The target is a DUF6538 domain-containing protein from Comamonadaceae.

Target sequence: MNQATVTRFPGVHRRADSGIYQFGLRAPQDLLAHFPSGWAIRASLKTSDLKEANAKAKALHAEWSGMCNSS

Starting antibody Fv, with heavy chain (HC) and light chain (LC) each numbered sequentially: VH: QVQLKESGPGLVAPSQSLSITCTVSGFSLTRYDVNWIRQPPGKGLEWLGMIDSDGDTSYNSALKSRLSITKDNSKSQVFLKMNSLQTDDTARYYCARLPGWYTYYREDGYWGQGTLVTVSA VL: DIQMTQTTSSLSASLGDRVTISCRASHDVLEYLNWYQQKPDGTLKLLINYADALYSGVPSRFSGSGSGTDYSLTISNLEQEDVATYFCQQDFDYPLTFGGGTKLEIK

Folding the sequences together gives this model.
Amino acid sequence: MNQATVTRFPGVHRRADSGIYQFGLRAPQDLLAHFPSGWAIRASLKTSDLKEANAKAKALHAEWSGMCNSS
Amino acid sequence: QVQLKESGPGLVAPSQSLSITCTVSGFSLTRYDVNWIRQPPGKGLEWLGMIDSDGDTSYNSALKSRLSITKDNSKSQVFLKMNSLQTDDTARYYCARLPGWYTYYREDGYWGQGTLVTVSA
Amino acid sequence: DIQMTQTTSSLSASLGDRVTISCRASHDVLEYLNWYQQKPDGTLKLLINYADALYSGVPSRFSGSGSGTDYSLTISNLEQEDVATYFCQQDFDYPLTFGGGTKLEIK
Repeated sequence: MNQATVTRFPGVHRRADSGIYQFGLRAPQDLLAHFPSGWAIRASLKTSDLKEANAKAKALHAEWSGMCNSS
Repeated sequence: QVQLKESGPGLVAPSQSLSITCTVSGFSLTRYDVNWIRQPPGKGLEWLGMIDSDGDTSYNSALKSRLSITKDNSKSQVFLKMNSLQTDDTARYYCARLPGWYTYYREDGYWGQGTLVTVSA
Repeated sequence: DIQMTQTTSSLSASLGDRVTISCRASHDVLEYLNWYQQKPDGTLKLLINYADALYSGVPSRFSGSGSGTDYSLTISNLEQEDVATYFCQQDFDYPLTFGGGTKLEIK
């Protein structure tokens, strides 16, 4: 029987030194013409709980996506 | 204009503590991380640690027991303290704004000019 | 800790040459890899962030590439002002770590 596991939201990774999660994502390919090269979200999620980290990453991703679409 | 400037003691005796102040301008310490790096004469760069916009810290694991990084946001100052200095702690000490983990990452990579600290009896 | 290795500690090239400086990470750094230039007077500046993003004001003859554990900095049409030591640095995980540096000289 497989236990349900919490999958990392894309761009979430765990710091080895503290177990604190971080989130990083490059600008969407279709929007790069509107942003400087290499523009990305990069944020510490300030938690070692993966479920909390995923929720925070999803919120940042939604905010990022909204900013990219407001052009 | 973004600037960082280190101010330190120059010469320190072994077993004493080092205190260096990084004074920043052109940006807020509530929005950016500040990193400390050192470079022994003729050698490469060694990251010492950082303090982020929220005041959380991370340290070089080999030096963690001797390091403390703090800041005063209202004075635009970051402080490095290193205890139990030995002669191999002789280096140029830099504060820098390196690419970091900020919302909407767009790193500028600014360095101070560095301050030489010599540890000698 | 993630170790960063620059196997070439110094190199010498002629004006107008194209040079490539390599950097290898002990772990996948997911392109969280930066390149810095240190001039002979000790001043440091960012050239490239996120593996390939040229920082503002940096000449277009500089470029970065790579993924996973293997990264490189290329300097085309070498100029005298490019005499410097070049460091790679990962910011994927703490502690942040630098490569040992590659000193570029022009003969």

All structures and binding effects here are computed, and only experiments could confirm them.

## Trial 1: HC Y105F/R106P

Problem: Would HC Y105F/R106P hurt the grip of the template (the best design so far, here the starting Fv)?

Solution: Yes, predicted binding weakens sharply. In CDR-H3, Tyr105 packs against target Ala40 and Arg42, while Arg106 makes no lasting contact. The variant cannot be placed reliably. The lost hydroxyl or a proline-constrained loop could be responsible.

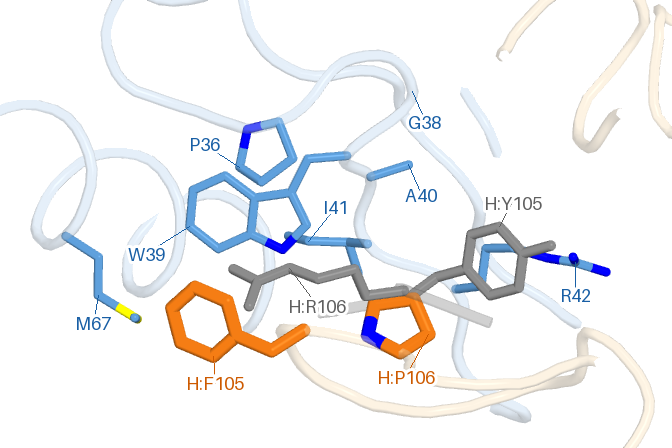
HC Y105F/R106P is overlaid on the template's pose near target Ala40 and Arg42, with old side chains gray, new ones orange and target residues blue. These views use one predicted model apiece and draw its polar contacts as dashes; the text follows the consensus of the predictions, so the two can differ.

## Trial 2: HC D56N/LC Y50A

Problem: What is the predicted effect of HC D56N/LC Y50A on binding?

Solution: Positive, and strongly so. In CDR-H2, Asn56 gives up aspartate's salt bridge to target Lys46. In CDR-L2, Ala50 keeps tyrosine's backbone hydrogen bond and packing with target Arg26, but trades Ala40 for Gly38 and Trp39. LC Tyr32 gains packing on target His13 and Trp39, and LC Asn49 on Ser37. The smaller side chain may let the light chain settle closer, though this trial cannot separate the substitutions. Both enter the template.

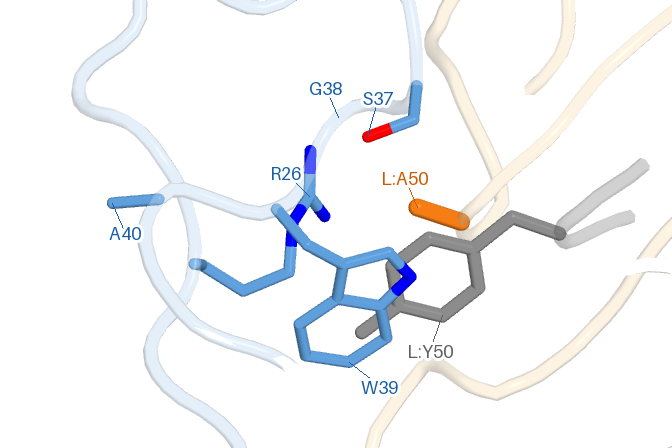
LC Y50A is shown with target Arg26, Gly38, Trp39 and Ala40.

## Trial 3: LC N49Y

Problem: True or false: relative to the template, LC N49Y would favor binding.

Solution: False; it is predicted to disfavor binding. Framework residue Asn49 rests against target Ser37. Tyrosine also reaches Trp39 and Arg42, hydrogen-bonding to the latter, but LC Ala50 loses its packing on target Arg26. The ring may gain its contacts at the expense of its neighbor's fit.

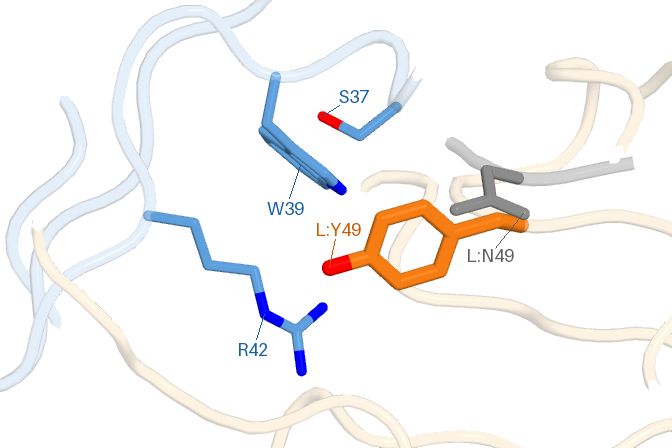
LC N49Y is shown with target Ser37, Trp39 and Arg42.

## Trial 4: LC A50V/Y94S

Problem: Does LC A50V/Y94S hurt binding?

Solution: Yes, the predicted loss is large. Ala50 sits against target Arg26, Gly38 and Trp39, and Tyr94 in CDR-L3 lies on target Arg15. No dependable binding mode emerges. Branched valine may crowd the first site, or serine may leave the arginine uncovered.

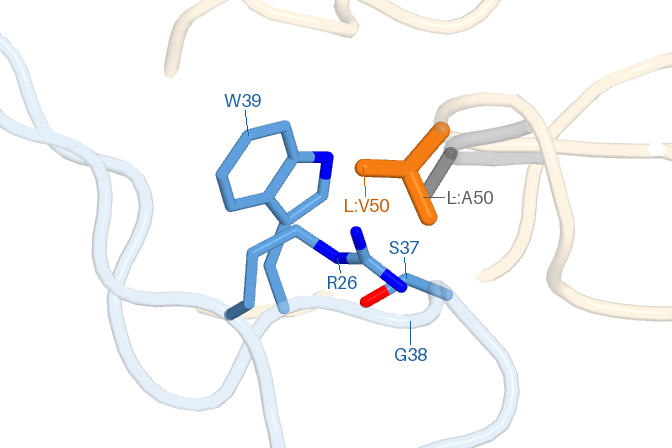
LC A50V is shown with target Arg26, Gly38 and Trp39.

## Trial 5: LC Y32V/A50E

Problem: Is LC Y32V/A50E a stronger binder than the template, or a weaker one?

Solution: A much weaker one, by prediction. Tyr32 in CDR-L1 packs against target His13, Trp39 and Arg42, a span valine is unlikely to cover. Glutamate could pair with target Arg26, but brings bulk and charge where alanine fits. The variant's position is uncertain, so either explanation remains possible.

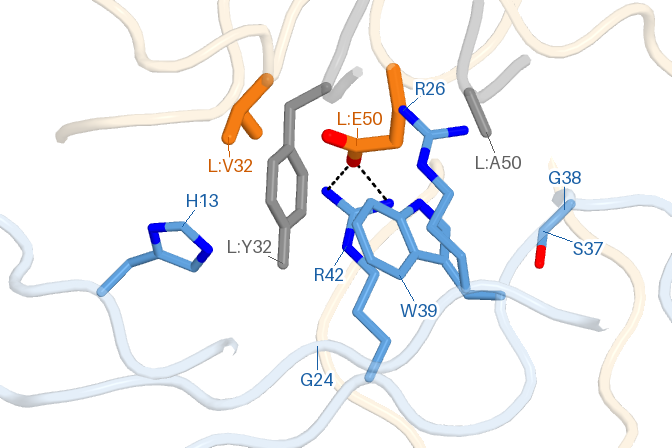
LC Y32V/A50E is shown with target His13, Arg26, Trp39 and Arg42.

## Trial 6: HC W101E

Problem: Does HC W101E leave binding unchanged?

Solution: No, predicted binding goes down. Trp101 in CDR-H3 spreads across target His13, Gln22, Arg42, Ala43 and Ser44, whereas glutamate packs only on Ser44. LC Tyr94 also loses its packing on target Arg15. Despite the nearby arginines, this patch appears to prefer a broad ring to a negative charge.

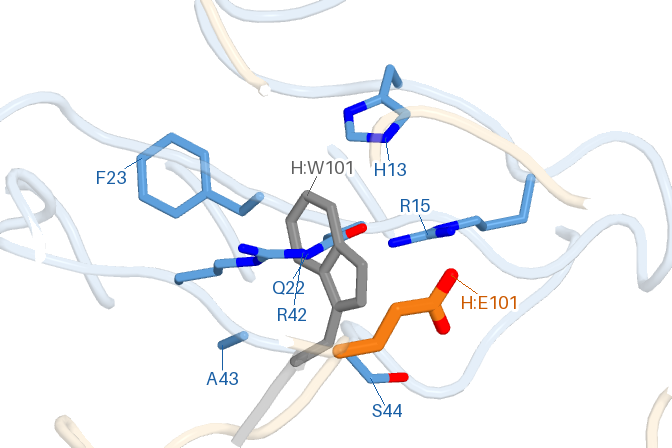
HC W101E is shown with target His13, Gln22, Arg42, Ala43 and Ser44.

## Trial 7: LC A50Y

Problem: Would LC A50Y hurt the binder's grip on the target?

Solution: Yes, it is expected to weaken binding greatly. The restored tyrosine keeps the contacts with target Arg26 but returns to Ala40 in place of Gly38 and Trp39. LC Asn49 loses target Ser37. Because HC Asn56 is still present, this isolates position 50 and points to alanine as the main source of the gain in Trial 2.

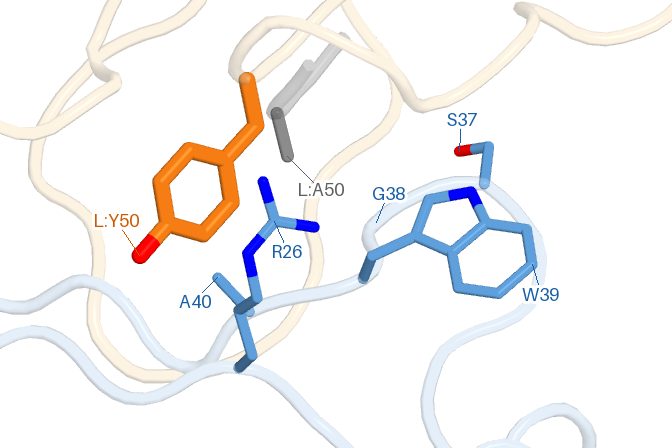
LC A50Y is shown with target Arg26, Gly38, Trp39 and Ala40.

## Trial 8: HC Y105G/LC D52W

Problem: How is HC Y105G/LC D52W predicted to affect binding?

Solution: Negatively, by a wide margin. HC Tyr105 packs on target Pro36 and Ser37 in the template, while glycine only grazes that loop. In CDR-L2, Trp52 replaces a salt bridge to target Arg26 with packing on Arg26 and Leu32. LC Phe92 also loses its backbone hydrogen bond to target His13. Either the missing ring or the missing charge could matter.

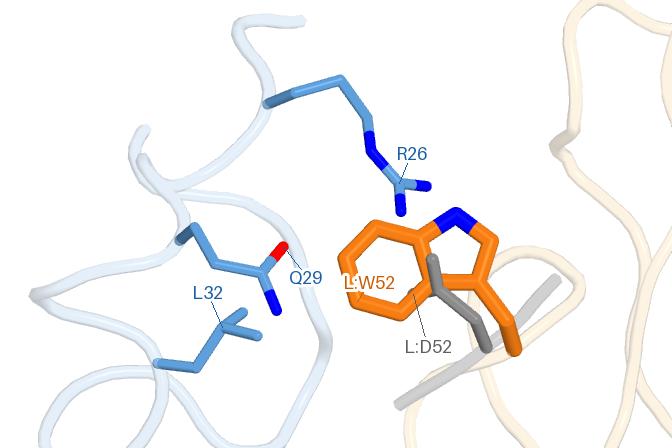
LC D52W is shown with target Arg26, Gln29 and Leu32.

## Trial 9: HC G100P

Problem: True or false: HC G100P would bind better than the template.

Solution: False; predicted binding is far poorer. Gly100 in CDR-H3 hydrogen-bonds through its backbone to target Arg42, and the variant has no convincing placement. Proline lacks an amide hydrogen and cannot adopt many of glycine's conformations, so it probably distorts this stretch of the loop.

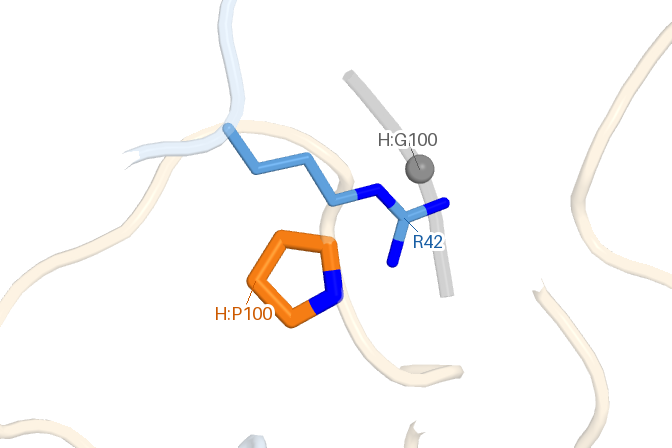
HC G100P is shown with target Arg42.

## Trial 10: LC A53F/F92M

Problem: Does LC A53F/F92M harm binding?

Solution: Yes, severely, according to the prediction. Ala53 in CDR-L2 just brushes target Pro36, Ser37 and Gly38. Phe92 in CDR-L3 packs on target His13 and makes a backbone hydrogen bond to it. With no reliable model of the variant complex, crowding at 53 and loss of the flat ring at 92 are both plausible causes.

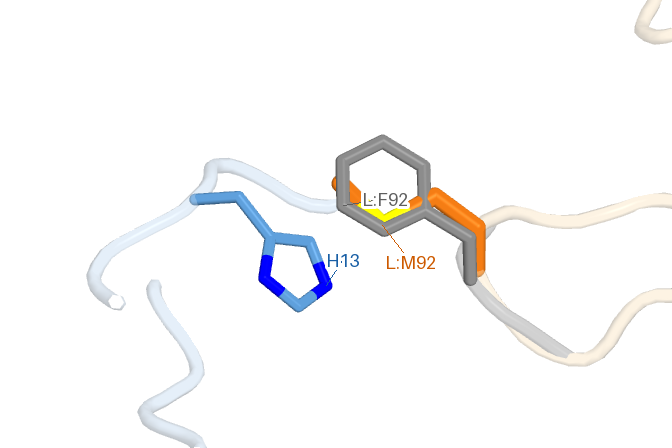
LC F92M is overlaid on the template's pose beside target His13.

## Trial 11: LC D52P/D91N

Problem: Which better describes LC D52P/D91N: stronger than the template, or weaker?

Solution: Far weaker, as computed. Asp52 forms a salt bridge with target Arg26, and Asp91 in CDR-L3 forms one with target Arg42. The variant cannot be positioned with confidence. Neutralizing both partners of these arginines is a likely cause, and proline may also bend CDR-L2.

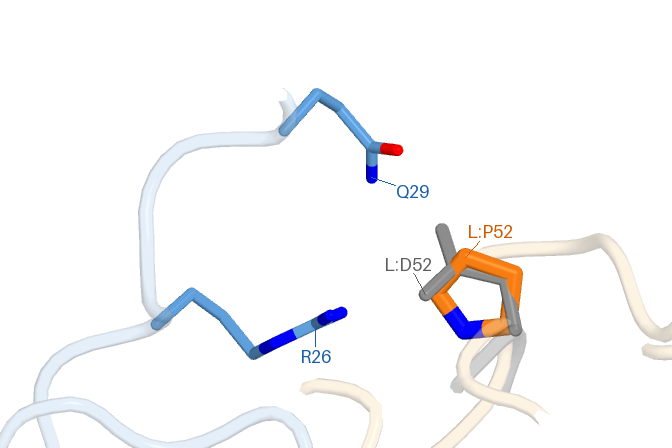
LC D52P is overlaid on the template's pose near target Arg26 and Gln29.

## Trial 12: LC L30K

Problem: Does LC L30K leave binding unchanged?

Solution: No, predicted binding goes up. This CDR-L1 position only skims target Trp39, whether it holds leucine or lysine, so the contacts do not explain the gain. Lys30 joins the template.

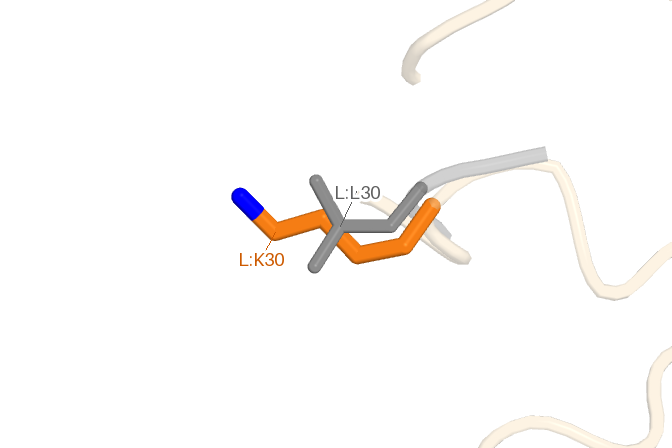
LC L30K is shown with no target residue close enough to draw.

## Trial 13: HC W101F/Y102P

Problem: Would HC W101F/Y102P loosen the binder's grip?

Solution: Yes, modelled binding weakens greatly. Phe101 keeps tryptophan's packing on target Gln22 and Arg42 but loses His13, Ala43 and Ser44. Tyr102 pairs backbone to backbone with target Arg42, whereas proline makes only glancing contact. HC Pro99 also loses its backbone hydrogen bond to that arginine. The smaller ring and the broken backbone pairing may both contribute.

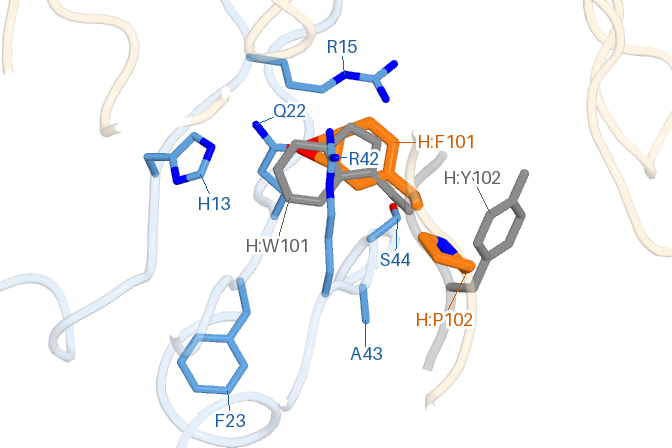
HC W101F/Y102P is shown with target His13, Gln22, Arg42, Ala43 and Ser44.

## Trial 14: LC Y94F

Problem: What is the expected effect of LC Y94F on binding?

Solution: Negative. Both rings pack against target Arg15 and Asp17, so the contacts reveal no cause. The hydroxyl is the only chemical difference, and it may suit these charged neighbors better than a bare ring does.

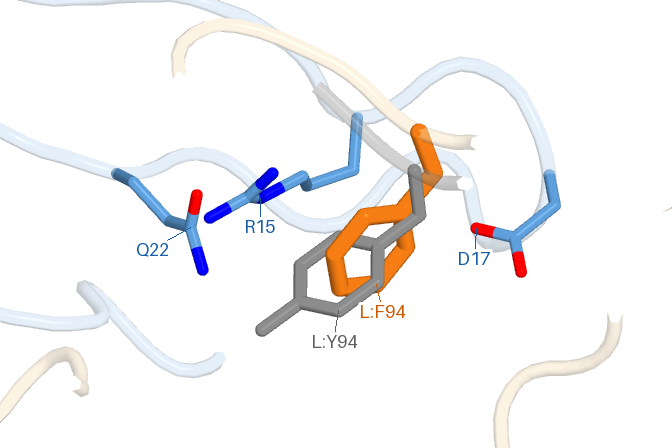
LC Y94F is shown with target Arg15, Asp17 and Gln22.

## Trial 15: HC Y102L/LC F92V

Problem: True or false: compared with the template, HC Y102L/LC F92V would favor binding.

Solution: False; it is predicted to disfavor binding strongly. No trustworthy binding mode is found. Leucine could in principle keep the backbone pairing of HC Tyr102 with target Arg42, but may support the loop differently. Valine removes the LC Phe92 ring from target His13. Neither substitution can be singled out.

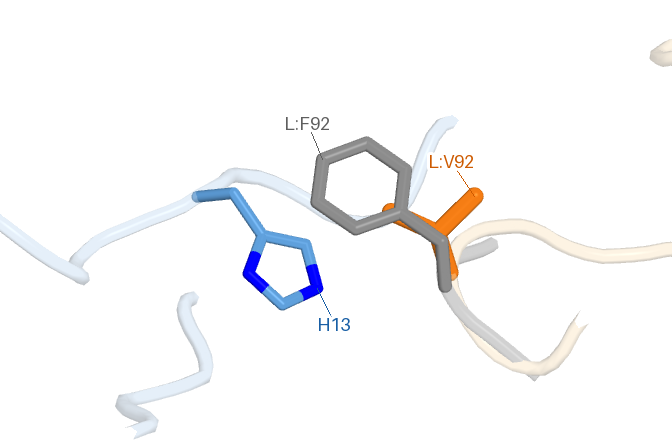
LC F92V is overlaid on the template's pose beside target His13.

## Trial 16: LC D91E

Problem: Does LC D91E hurt binding?

Solution: Yes, the computed drop is large. Glutamate keeps aspartate's salt bridge to target Arg42 and adds packing against it, but HC Pro99 loses its backbone hydrogen bond to the same residue. The extra methylene may nudge an arginine that both chains hold, suggesting that length matters here as well as charge.

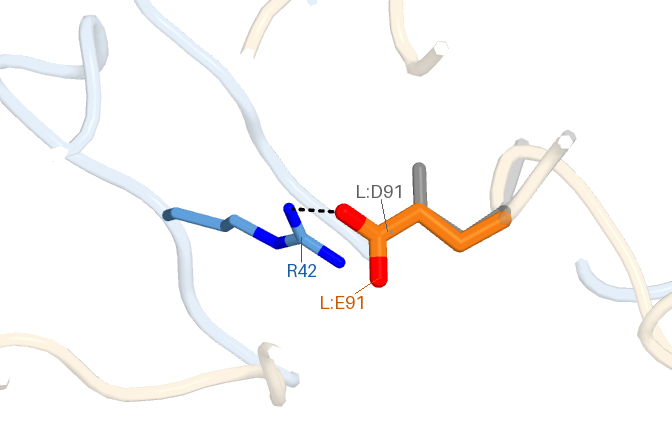
LC D91E is shown with target Arg42.

## Trial 17: HC Y102R/LC D52Y

Problem: Is HC Y102R/LC D52Y stronger or weaker than the template?

Solution: Weaker, by prediction. HC Arg102 preserves the backbone pairing with target Arg42. LC Tyr52 exchanges the salt bridge to target Arg26 for a hydrogen bond and packing. CDR-H3 also loses contacts, including Trp101 with target Ser44 and Tyr105 with target Pro36. Losing an acid and adding a base near target arginines may both be unfavorable.

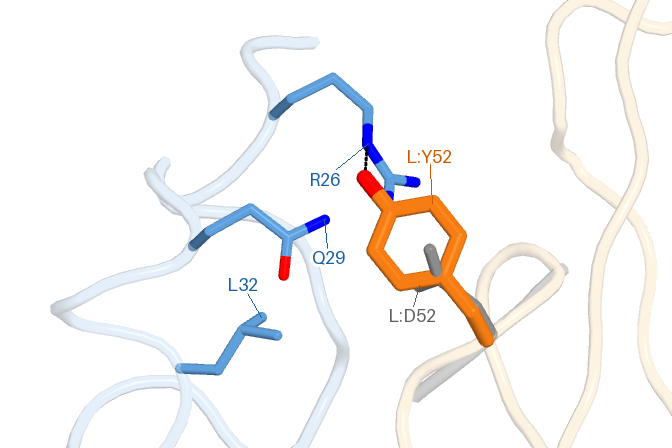
LC D52Y is shown with target Arg26, Gln29 and Leu32.

## What the target wants

The best design overall comes from Trial 12. It carries HC D56N and LC L30K/Y50A, has a confidently modelled interface, and is predicted to bind far better than the starting Fv.

Final sequence: VH: QVQLKESGPGLVAPSQSLSITCTVSGFSLTRYDVNWIRQPPGKGLEWLGMIDSDGNTSYNSALKSRLSITKDNSKSQVFLKMNSLQTDDTARYYCARLPGWYTYYREDGYWGQGTLVTVSA VL: DIQMTQTTSSLSASLGDRVTISCRASHDVKEYLNWYQQKPDGTLKLLINAADALYSGVPSRFSGSGSGTDYSLTISNLEQEDVATYFCQQDFDYPLTFGGGTKLEIK

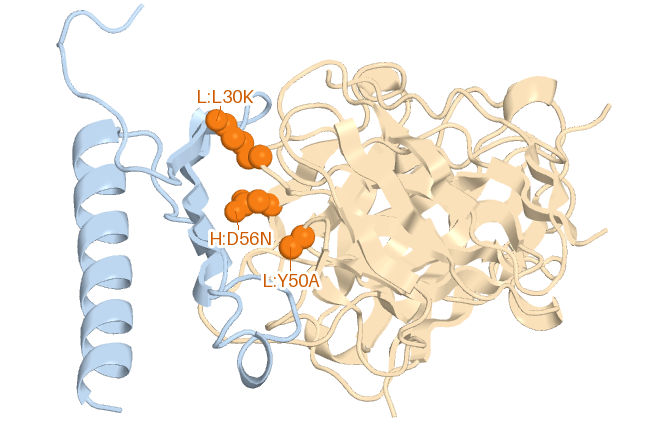
The final complex is shown with the target pale blue, the binder pale orange and side chains that differ from the start as orange spheres.

The predictions favor an interface centered on target Arg42, held by the backbone of HC Pro99, Gly100 and Tyr102 and by a short acid, LC Asp91. Glycine is preferred at HC 100. Target Arg26 pairs with LC Glu31 and Asp52, although the need for Asp52 is inferred only from combined substitutions. At target Lys46, HC Asp54 keeps a salt bridge, while the one from HC Asp56 appears dispensable.

Aromatic residues supply much of the packing. The predictions favor tryptophan at HC 101, across target His13, Gln22 and Arg42 to Ser44, and tyrosine at LC 94, against target Arg15 and Asp17. They also support keeping LC Tyr32 on target His13, Trp39 and Arg42, LC Phe92 on target His13, and HC Tyr105 on target Pro36 and Ser37, though none of these is tested alone.

Beside target Ser37 to Trp39, compact side chains fare best: alanine at LC 50 and asparagine at LC 49. Lysine is favored over leucine at LC 30, for no evident structural reason. The predictions argue against bulky rings at LC 49 and 50, new prolines in CDR-H3, and removing or lengthening the acids that meet the target's arginines.